The target is a DUF1876 domain-containing protein from Mycobacterium, possibly a single domain of it, and the binder is a nanobody. All structures and outcomes here come from computation, not measurement.

Target sequence: MTTIPDNIAPVHAPPDAIEVHDWVPRGEGLAVRVFDGTVREAAGFTIQVGGVQHENGTCRRWVGIEAAGRTVGATMEPESIRQLSAALSAAADEIEARR

Starting nanobody: QVQLVESGGGLVQAGGSLRLSCAVSGRTLSEFHTGWFRQAPGKEREFVAGISSSGGTTYVADSAKGRFTISRDNAKNSVYLQMDSLKPEDTALYYCAAYQSLHSAFLGYMEKYLYWGQGTQVTVSS

Residues are numbered sequentially along each chain, not by an antibody scheme. The starting design lays its long CDR3 loop across the target's strands. Binder residues Gln100 to Leu102 meet the target around Glu19, His21, Asp22 and Asp36, while His103 to Phe106 reach toward the target's Gln48, Gly64 and Glu66. Further along, the binder's Tyr109 and Lys112 rest on target Trp62, its Glu111 pairs with Arg60, and its Leu114 and Tyr115 cover Val24. From CDR1, Arg27 forms a salt bridge with target Asp22. Each round makes substitutions in the incumbent, the best design so far, and is judged against it.

In round 1, the binder's Gln100, in CDR3, lies against target His21 and hydrogen bonds to the backbone of Asp22. Does changing glutamine 100 to arginine lose or gain predicted affinity?

Result: It loses predicted affinity, and the model cannot place the variant reliably. Arginine might seem suited to an acidic neighbour, but its longer side chain may be unable to reproduce glutamine's backbone hydrogen bond.

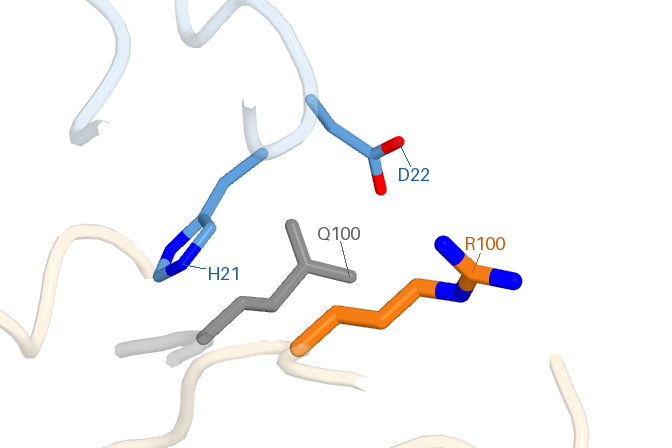
Glutamine 100 to arginine near target His21 and Asp22, with the old side chain gray, the new one orange and target residues blue. These views use one predicted model apiece and draw its polar contacts as dashes; only those that persist from model to model count as bonds in the text.

Round 2 combines threonine 57 to aspartate, alanine 105 to proline and leucine 114 to isoleucine. Thr57, in CDR2, grazes target Gly69. Ala105 sits on the target's Gln48, Gly64 and Glu66, with a backbone hydrogen bond to Glu66, and Leu114 nestles against Val24, Val32, Arg33 and Val34. How is the computed favourability of binding affected?

Result: It goes down sharply, leaving no dependable pose. Proline lacks a backbone NH and isoleucine branches differently from leucine, but no single substitution can be blamed.

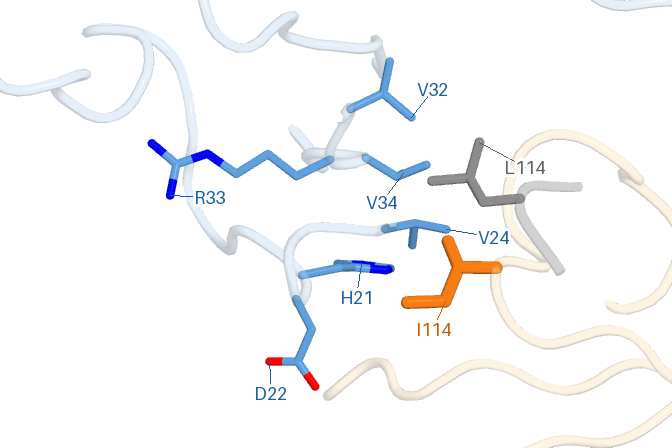
Leucine 114 to isoleucine, with target His21, Asp22, Val24, Val32, Arg33 and Val34.

Round 3 concerns the binder's Ser101, which hydrogen bonds to target Asp36. In the model, does serine 101 to glutamine tighten or loosen the complex?

Result: It loosens the modelled complex greatly, and the placement becomes uncertain. Glutamine can also donate a hydrogen bond, so its extra length is the likelier problem.

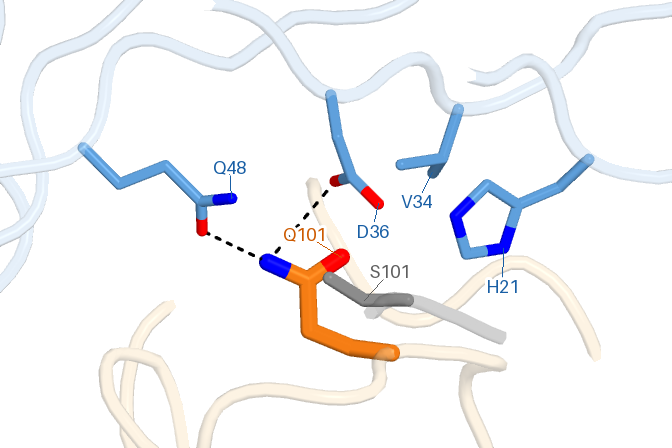
Serine 101 to glutamine, with target His21, Val34, Asp36 and Gln48.

Round 4 takes the binder's Leu114, on the valine-rich patch of target Val24, Val32, Arg33 and Val34. Will leucine 114 to phenylalanine let the binder engage more strongly?

Result: No, it is predicted to engage less strongly, with no trustworthy pose. Both side chains are hydrophobic, which suggests that a flat, rigid ring is the wrong shape here.

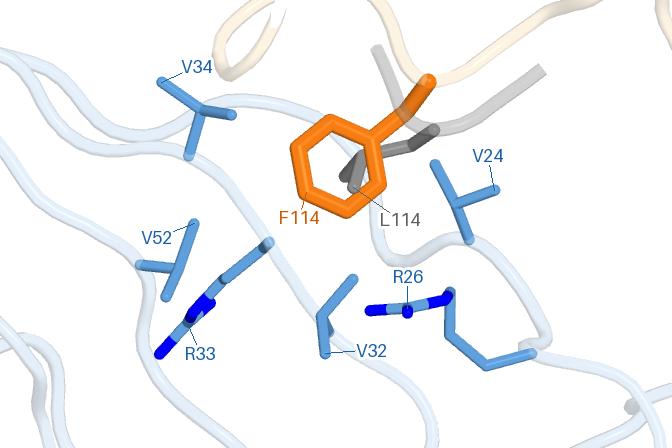
Leucine 114 to phenylalanine, with target Val24, Arg26, Val32, Arg33, Val34 and Val52.

In round 5, the binder's Leu102 leans on target Glu19 and Asp36, and its backbone hydrogen bonds to Asp36. After leucine 102 to lysine, does the binder attach better than before?

Result: Yes, it is predicted to attach better, and this variant becomes the incumbent. Lys102 lies along Glu19, though the Asp36 contacts are not seen in this model. A positive charge probably suits this acidic corner better than a purely hydrophobic side chain.

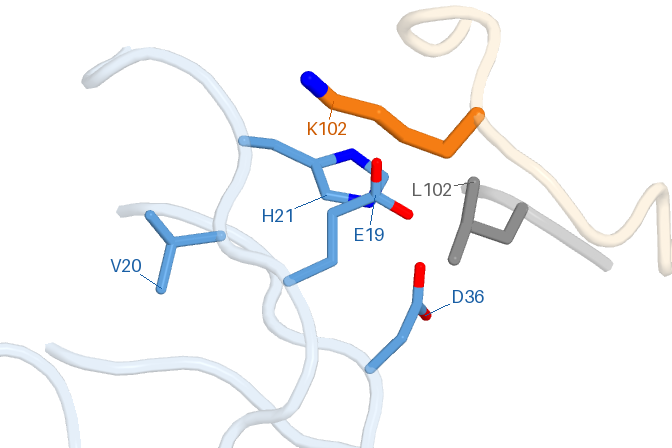
Leucine 102 to lysine, with target Glu19, Val20, His21 and Asp36.

Round 6 brings tyrosine 59 to arginine, leucine 107 to phenylalanine and leucine 114 to threonine. Tyr59, in CDR2, only brushes target Thr71, Leu107 has no lasting target contact, and Leu114 covers the valine patch. Is predicted affinity lost or gained?

Result: Much of it is lost, and no reliable pose emerges. Threonine offers the valines less hydrophobic surface, a plausible cause, though the other substitutions may contribute.

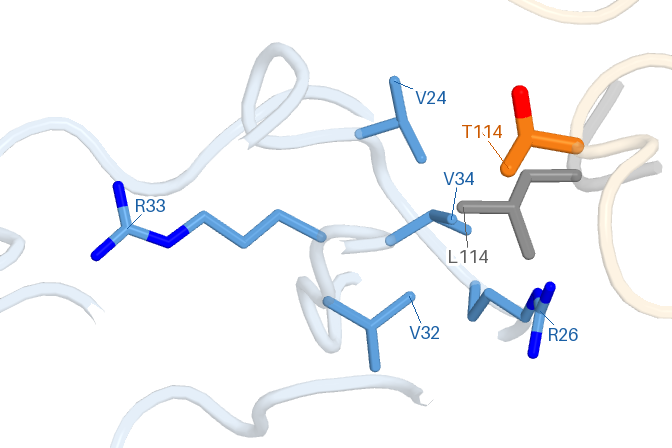
Leucine 114 to threonine, with target Val24, Arg26, Val32, Arg33 and Val34.

Round 7 turns to Gly108, a CDR3 residue that makes no consistent contact with the target. How does glycine 108 to isoleucine affect the computed favourability of binding?

Result: It goes up, and the new incumbent carries Ile108 alongside Lys102. Ile108 rests on target Gly73. Elsewhere, the binder's Thr57 now meets target Arg70, Tyr59 settles on Thr71, and Tyr99 reaches Val34. The gain may owe as much to this wider adjustment as to the added side chain.

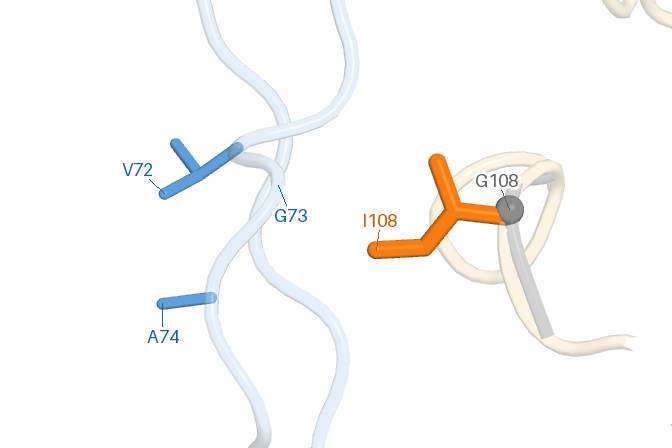
Glycine 108 to isoleucine, with the old binder laid onto the new pose beside target Val72, Gly73 and Ala74.

By round 8, the binder's Ala105 sits against target Gln48, Gly64 and Ile65, its backbone hydrogen bonded to Gln48. Does alanine 105 to aspartate tighten or loosen the modelled complex?

Result: It loosens it severely, and the model finds no convincing placement. Aspartate would bring bulk and negative charge into a snug spot near target Glu66, and either could be costly.

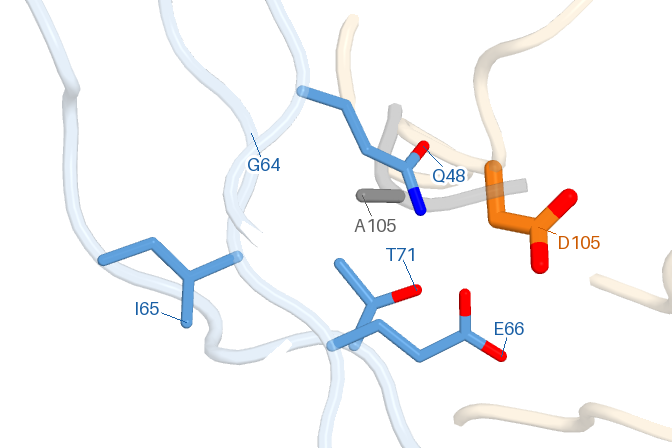
Alanine 105 to aspartate, with the variant laid onto the earlier pose beside target Gln48, Gly64, Ile65, Glu66 and Thr71.

In round 9, the binder's Ser101 still hydrogen bonds to target Asp36. Will serine 101 to asparagine make it engage more strongly?

Result: No, it is predicted to engage far less strongly, without a settled pose. Asparagine is shorter than glutamine, yet both fare badly, suggesting that the site needs serine's compact hydroxyl.

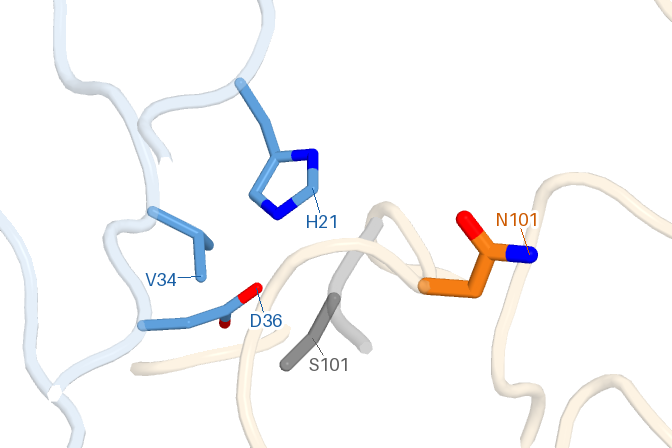
Serine 101 to asparagine, with the variant laid onto the earlier pose beside target His21, Val34 and Asp36.

Round 10 joins tyrosine 59 to valine, isoleucine 108 to glycine and tyrosine 109 to histidine. Tyr59 touches target Thr71 and Gly73, and Ile108 also touches Gly73. Tyr109 lies on target Trp62 and hydrogen bonds to the backbone of Val63, Ala74 and Met76. Does the binder attach better afterwards?

Result: Yes, it is predicted to attach better. The incumbent now carries Val59, Lys102 and His109, with glycine restored at 108. Val59 only skims Thr71, and Gly108 holds no steady contact. His109 rests against Trp62 and Thr75 and hydrogen bonds to Thr75, which the binder's Phe106 now touches too. The binder's Ser104 gives up a backbone hydrogen bond to Thr71, and Lys112 leaves Trp62. The smaller ring at 109 may fit better, but the credit belongs to the combination.

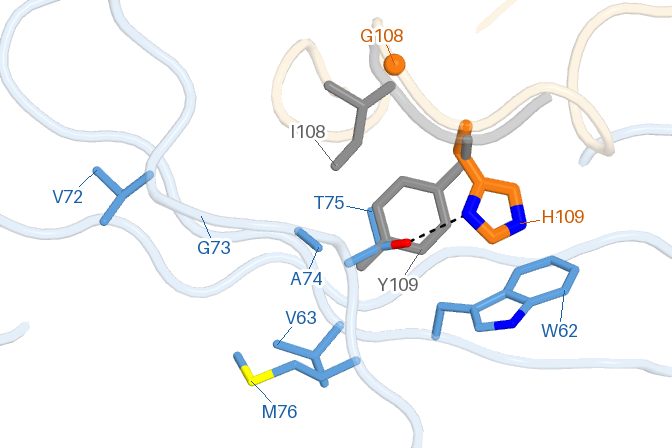
Tyrosine 109 to histidine and isoleucine 108 to glycine, with target Trp62, Val63 and Val72 through Met76.

Round 11 revisits the binder's Ala105, still against target Gln48, Gly64 and Ile65 and backbone bonded to Gln48. Does alanine 105 to methionine lose or gain predicted affinity?

Result: It loses a great deal. Met105 makes only glancing contact with target Glu66, and the binder's Thr57 loses its hold on Glu66, Gly69 and Arg70. Since uncharged methionine suffers as aspartate does, lack of room is the likely common cause.

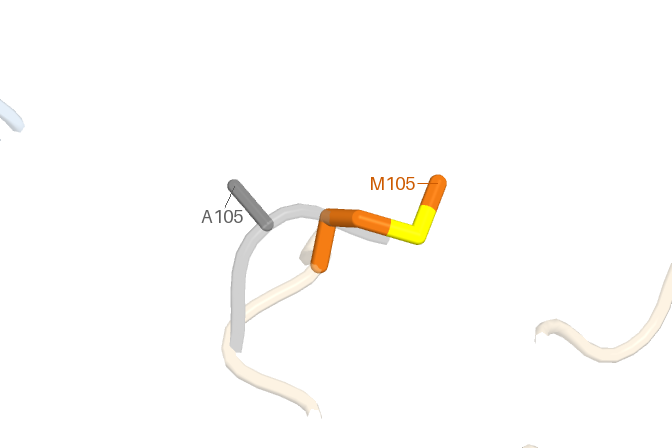
Alanine 105 to methionine, with the old binder laid onto the new pose and no target residue close enough to draw.

In round 12, the binder's Phe106 spreads over target Gln48, Val49, Gly50, Trp62, Val63, Gly64 and Thr75. What does phenylalanine 106 to asparagine do to the computed favourability of binding?

Result: It goes down. Asn106 touches and hydrogen bonds to target Thr71 and Thr75, leaving the rest of that surface. The binder's Ala105 gains contact with Glu66 and Glu111 lies against Arg60, but Thr57 again loses its contacts. The target's glycines probably leave a hollow that a ring fills well, and new polar bonds do not seem to compensate.

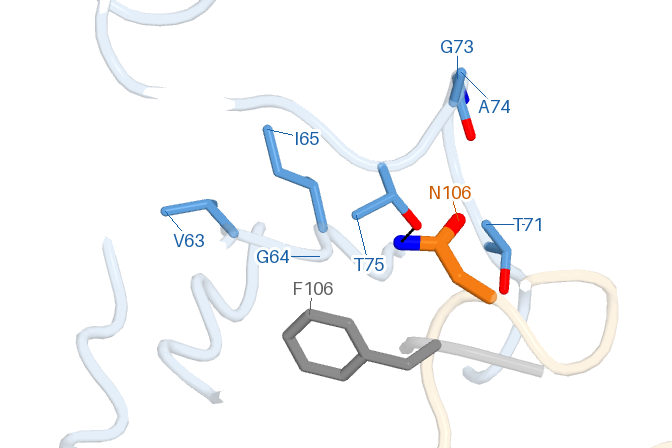
Phenylalanine 106 to asparagine, with target Val63, Gly64, Ile65, Thr71, Gly73, Ala74 and Thr75.

Round 13 examines the binder's Glu111, which forms a salt bridge with target Arg60 and rests on Trp62. In the model, does glutamate 111 to tryptophan tighten or loosen the complex?

Result: It loosens the modelled complex greatly, and the pose moves. Trp111 lands on target Val34, Gly50, Gly51, Trp62 and Thr75. The binder's Asp62 pairs with target Arg70, Lys102 meets His21 and Phe106 meets Thr46, while Thr57 loses its contacts. The large ring apparently finds room at the expense of the salt bridge and the original fit.

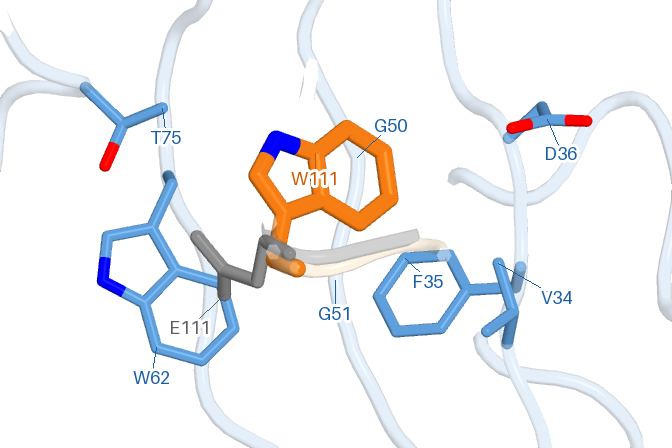
Glutamate 111 to tryptophan, with the old binder laid onto the new pose beside target Val34, Phe35, Asp36, Gly50, Gly51, Trp62 and Thr75.

In round 14, the binder's Leu114 remains on target Val24, Val32, Arg33 and Val34. Will leucine 114 to histidine let it engage more strongly?

Result: No, predicted engagement is far weaker and the pose is uncertain. Histidine is both flat and polar. Every variant that replaces Leu114 falls behind, consistent with a site that prefers leucine's shape and hydrophobicity.

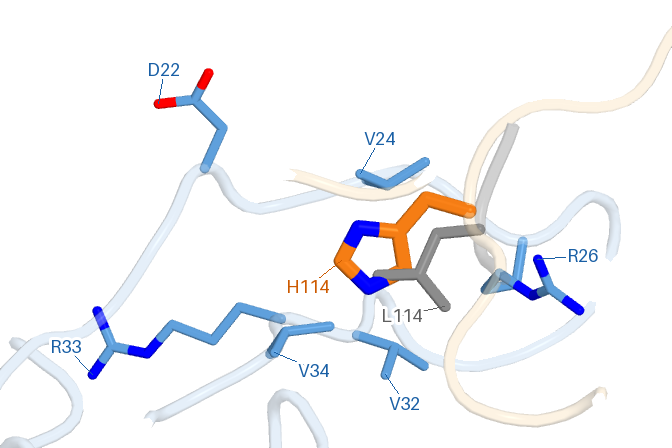
Leucine 114 to histidine, with the variant laid onto the earlier pose beside target Asp22, Val24, Arg26, Val32, Arg33 and Val34.

In round 15, the binder's Thr57 hydrogen bonds to target Glu66 and lies against Glu66, Gly69 and Arg70. After threonine 57 to arginine, does the binder attach better?

Result: No, it is predicted to attach much less well. Arg57 forms a salt bridge with Glu66, but the binder shifts. Its Val59 reaches target Gly69, Asp62 pairs with Arg70 and His103 moves onto Val39. Meanwhile Tyr99 leaves Val34, and Lys102 and His103 lose contacts with Asp36. Accommodating the long side chain seems to cost more than the salt bridge repays.

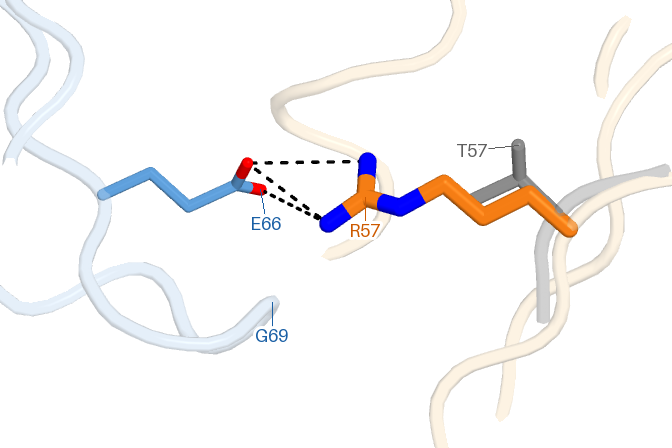
Threonine 57 to arginine, with the old binder laid onto the new pose beside target Glu66 and Gly69.

Round 16 involves Tyr113, a CDR3 residue with no persistent target contact. Does tyrosine 113 to valine lose or gain predicted affinity?

Result: It loses heavily, and the variant cannot be placed with confidence. Target contacts do not explain this, though the tyrosine may support the shape of CDR3.

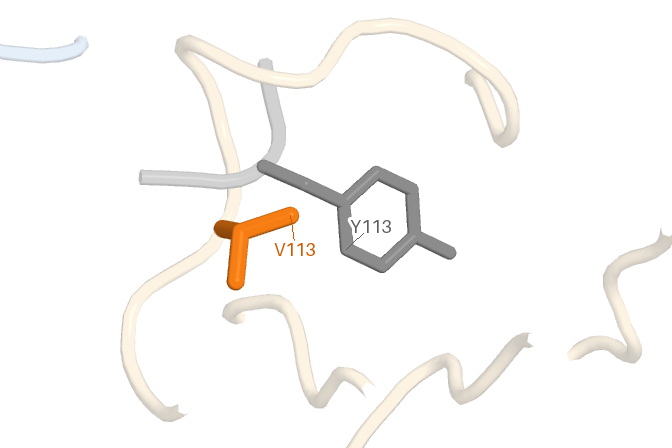
Tyrosine 113 to valine, with no target residue close enough to draw.

The best design overall comes from round 10 and carries tyrosine 59 to valine, leucine 102 to lysine and tyrosine 109 to histidine. It is predicted to bind far better than the start, with a confidently modelled interface in which Lys102 forms a salt bridge with target Glu19.

Final nanobody: QVQLVESGGGLVQAGGSLRLSCAVSGRTLSEFHTGWFRQAPGKEREFVAGISSSGGTTVVADSAKGRFTISRDNAKNSVYLQMDSLKPEDTALYYCAAYQSKHSAFLGHMEKYLYWGQGTQVTVSS

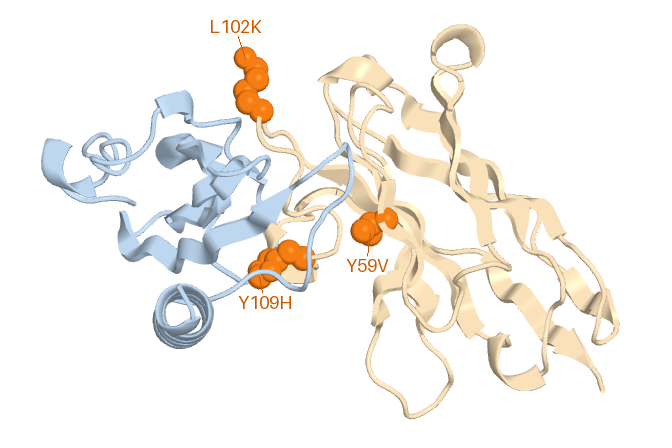
The whole final complex, with the target pale blue, the binder pale orange and side chains that differ from the start as orange spheres.

Against this target, the predictions favor a closely fitted CDR3. Near the target's acidic Glu19, Asp22 and Asp36, they favor glutamine at binder position 100, a small hydroxyl at 101 and a positive charge at 102. Across the strands, they favor tiny alanine at 105 against Gly64, an aromatic ring at 106 over Gly50 and Trp62, glutamate at 111 facing Arg60, and leucine at 114 on the valine patch. Compact threonine at 57 suits target Glu66, while His109 and Val59 are supported only together with the return to Gly108.

The predictions argue against enlarging positions 57, 101 or 105, trading the ring at 106 for a small polar group, or putting a ring at 111 or 114. They also favor keeping Tyr113, even though it makes no steady contact with the target.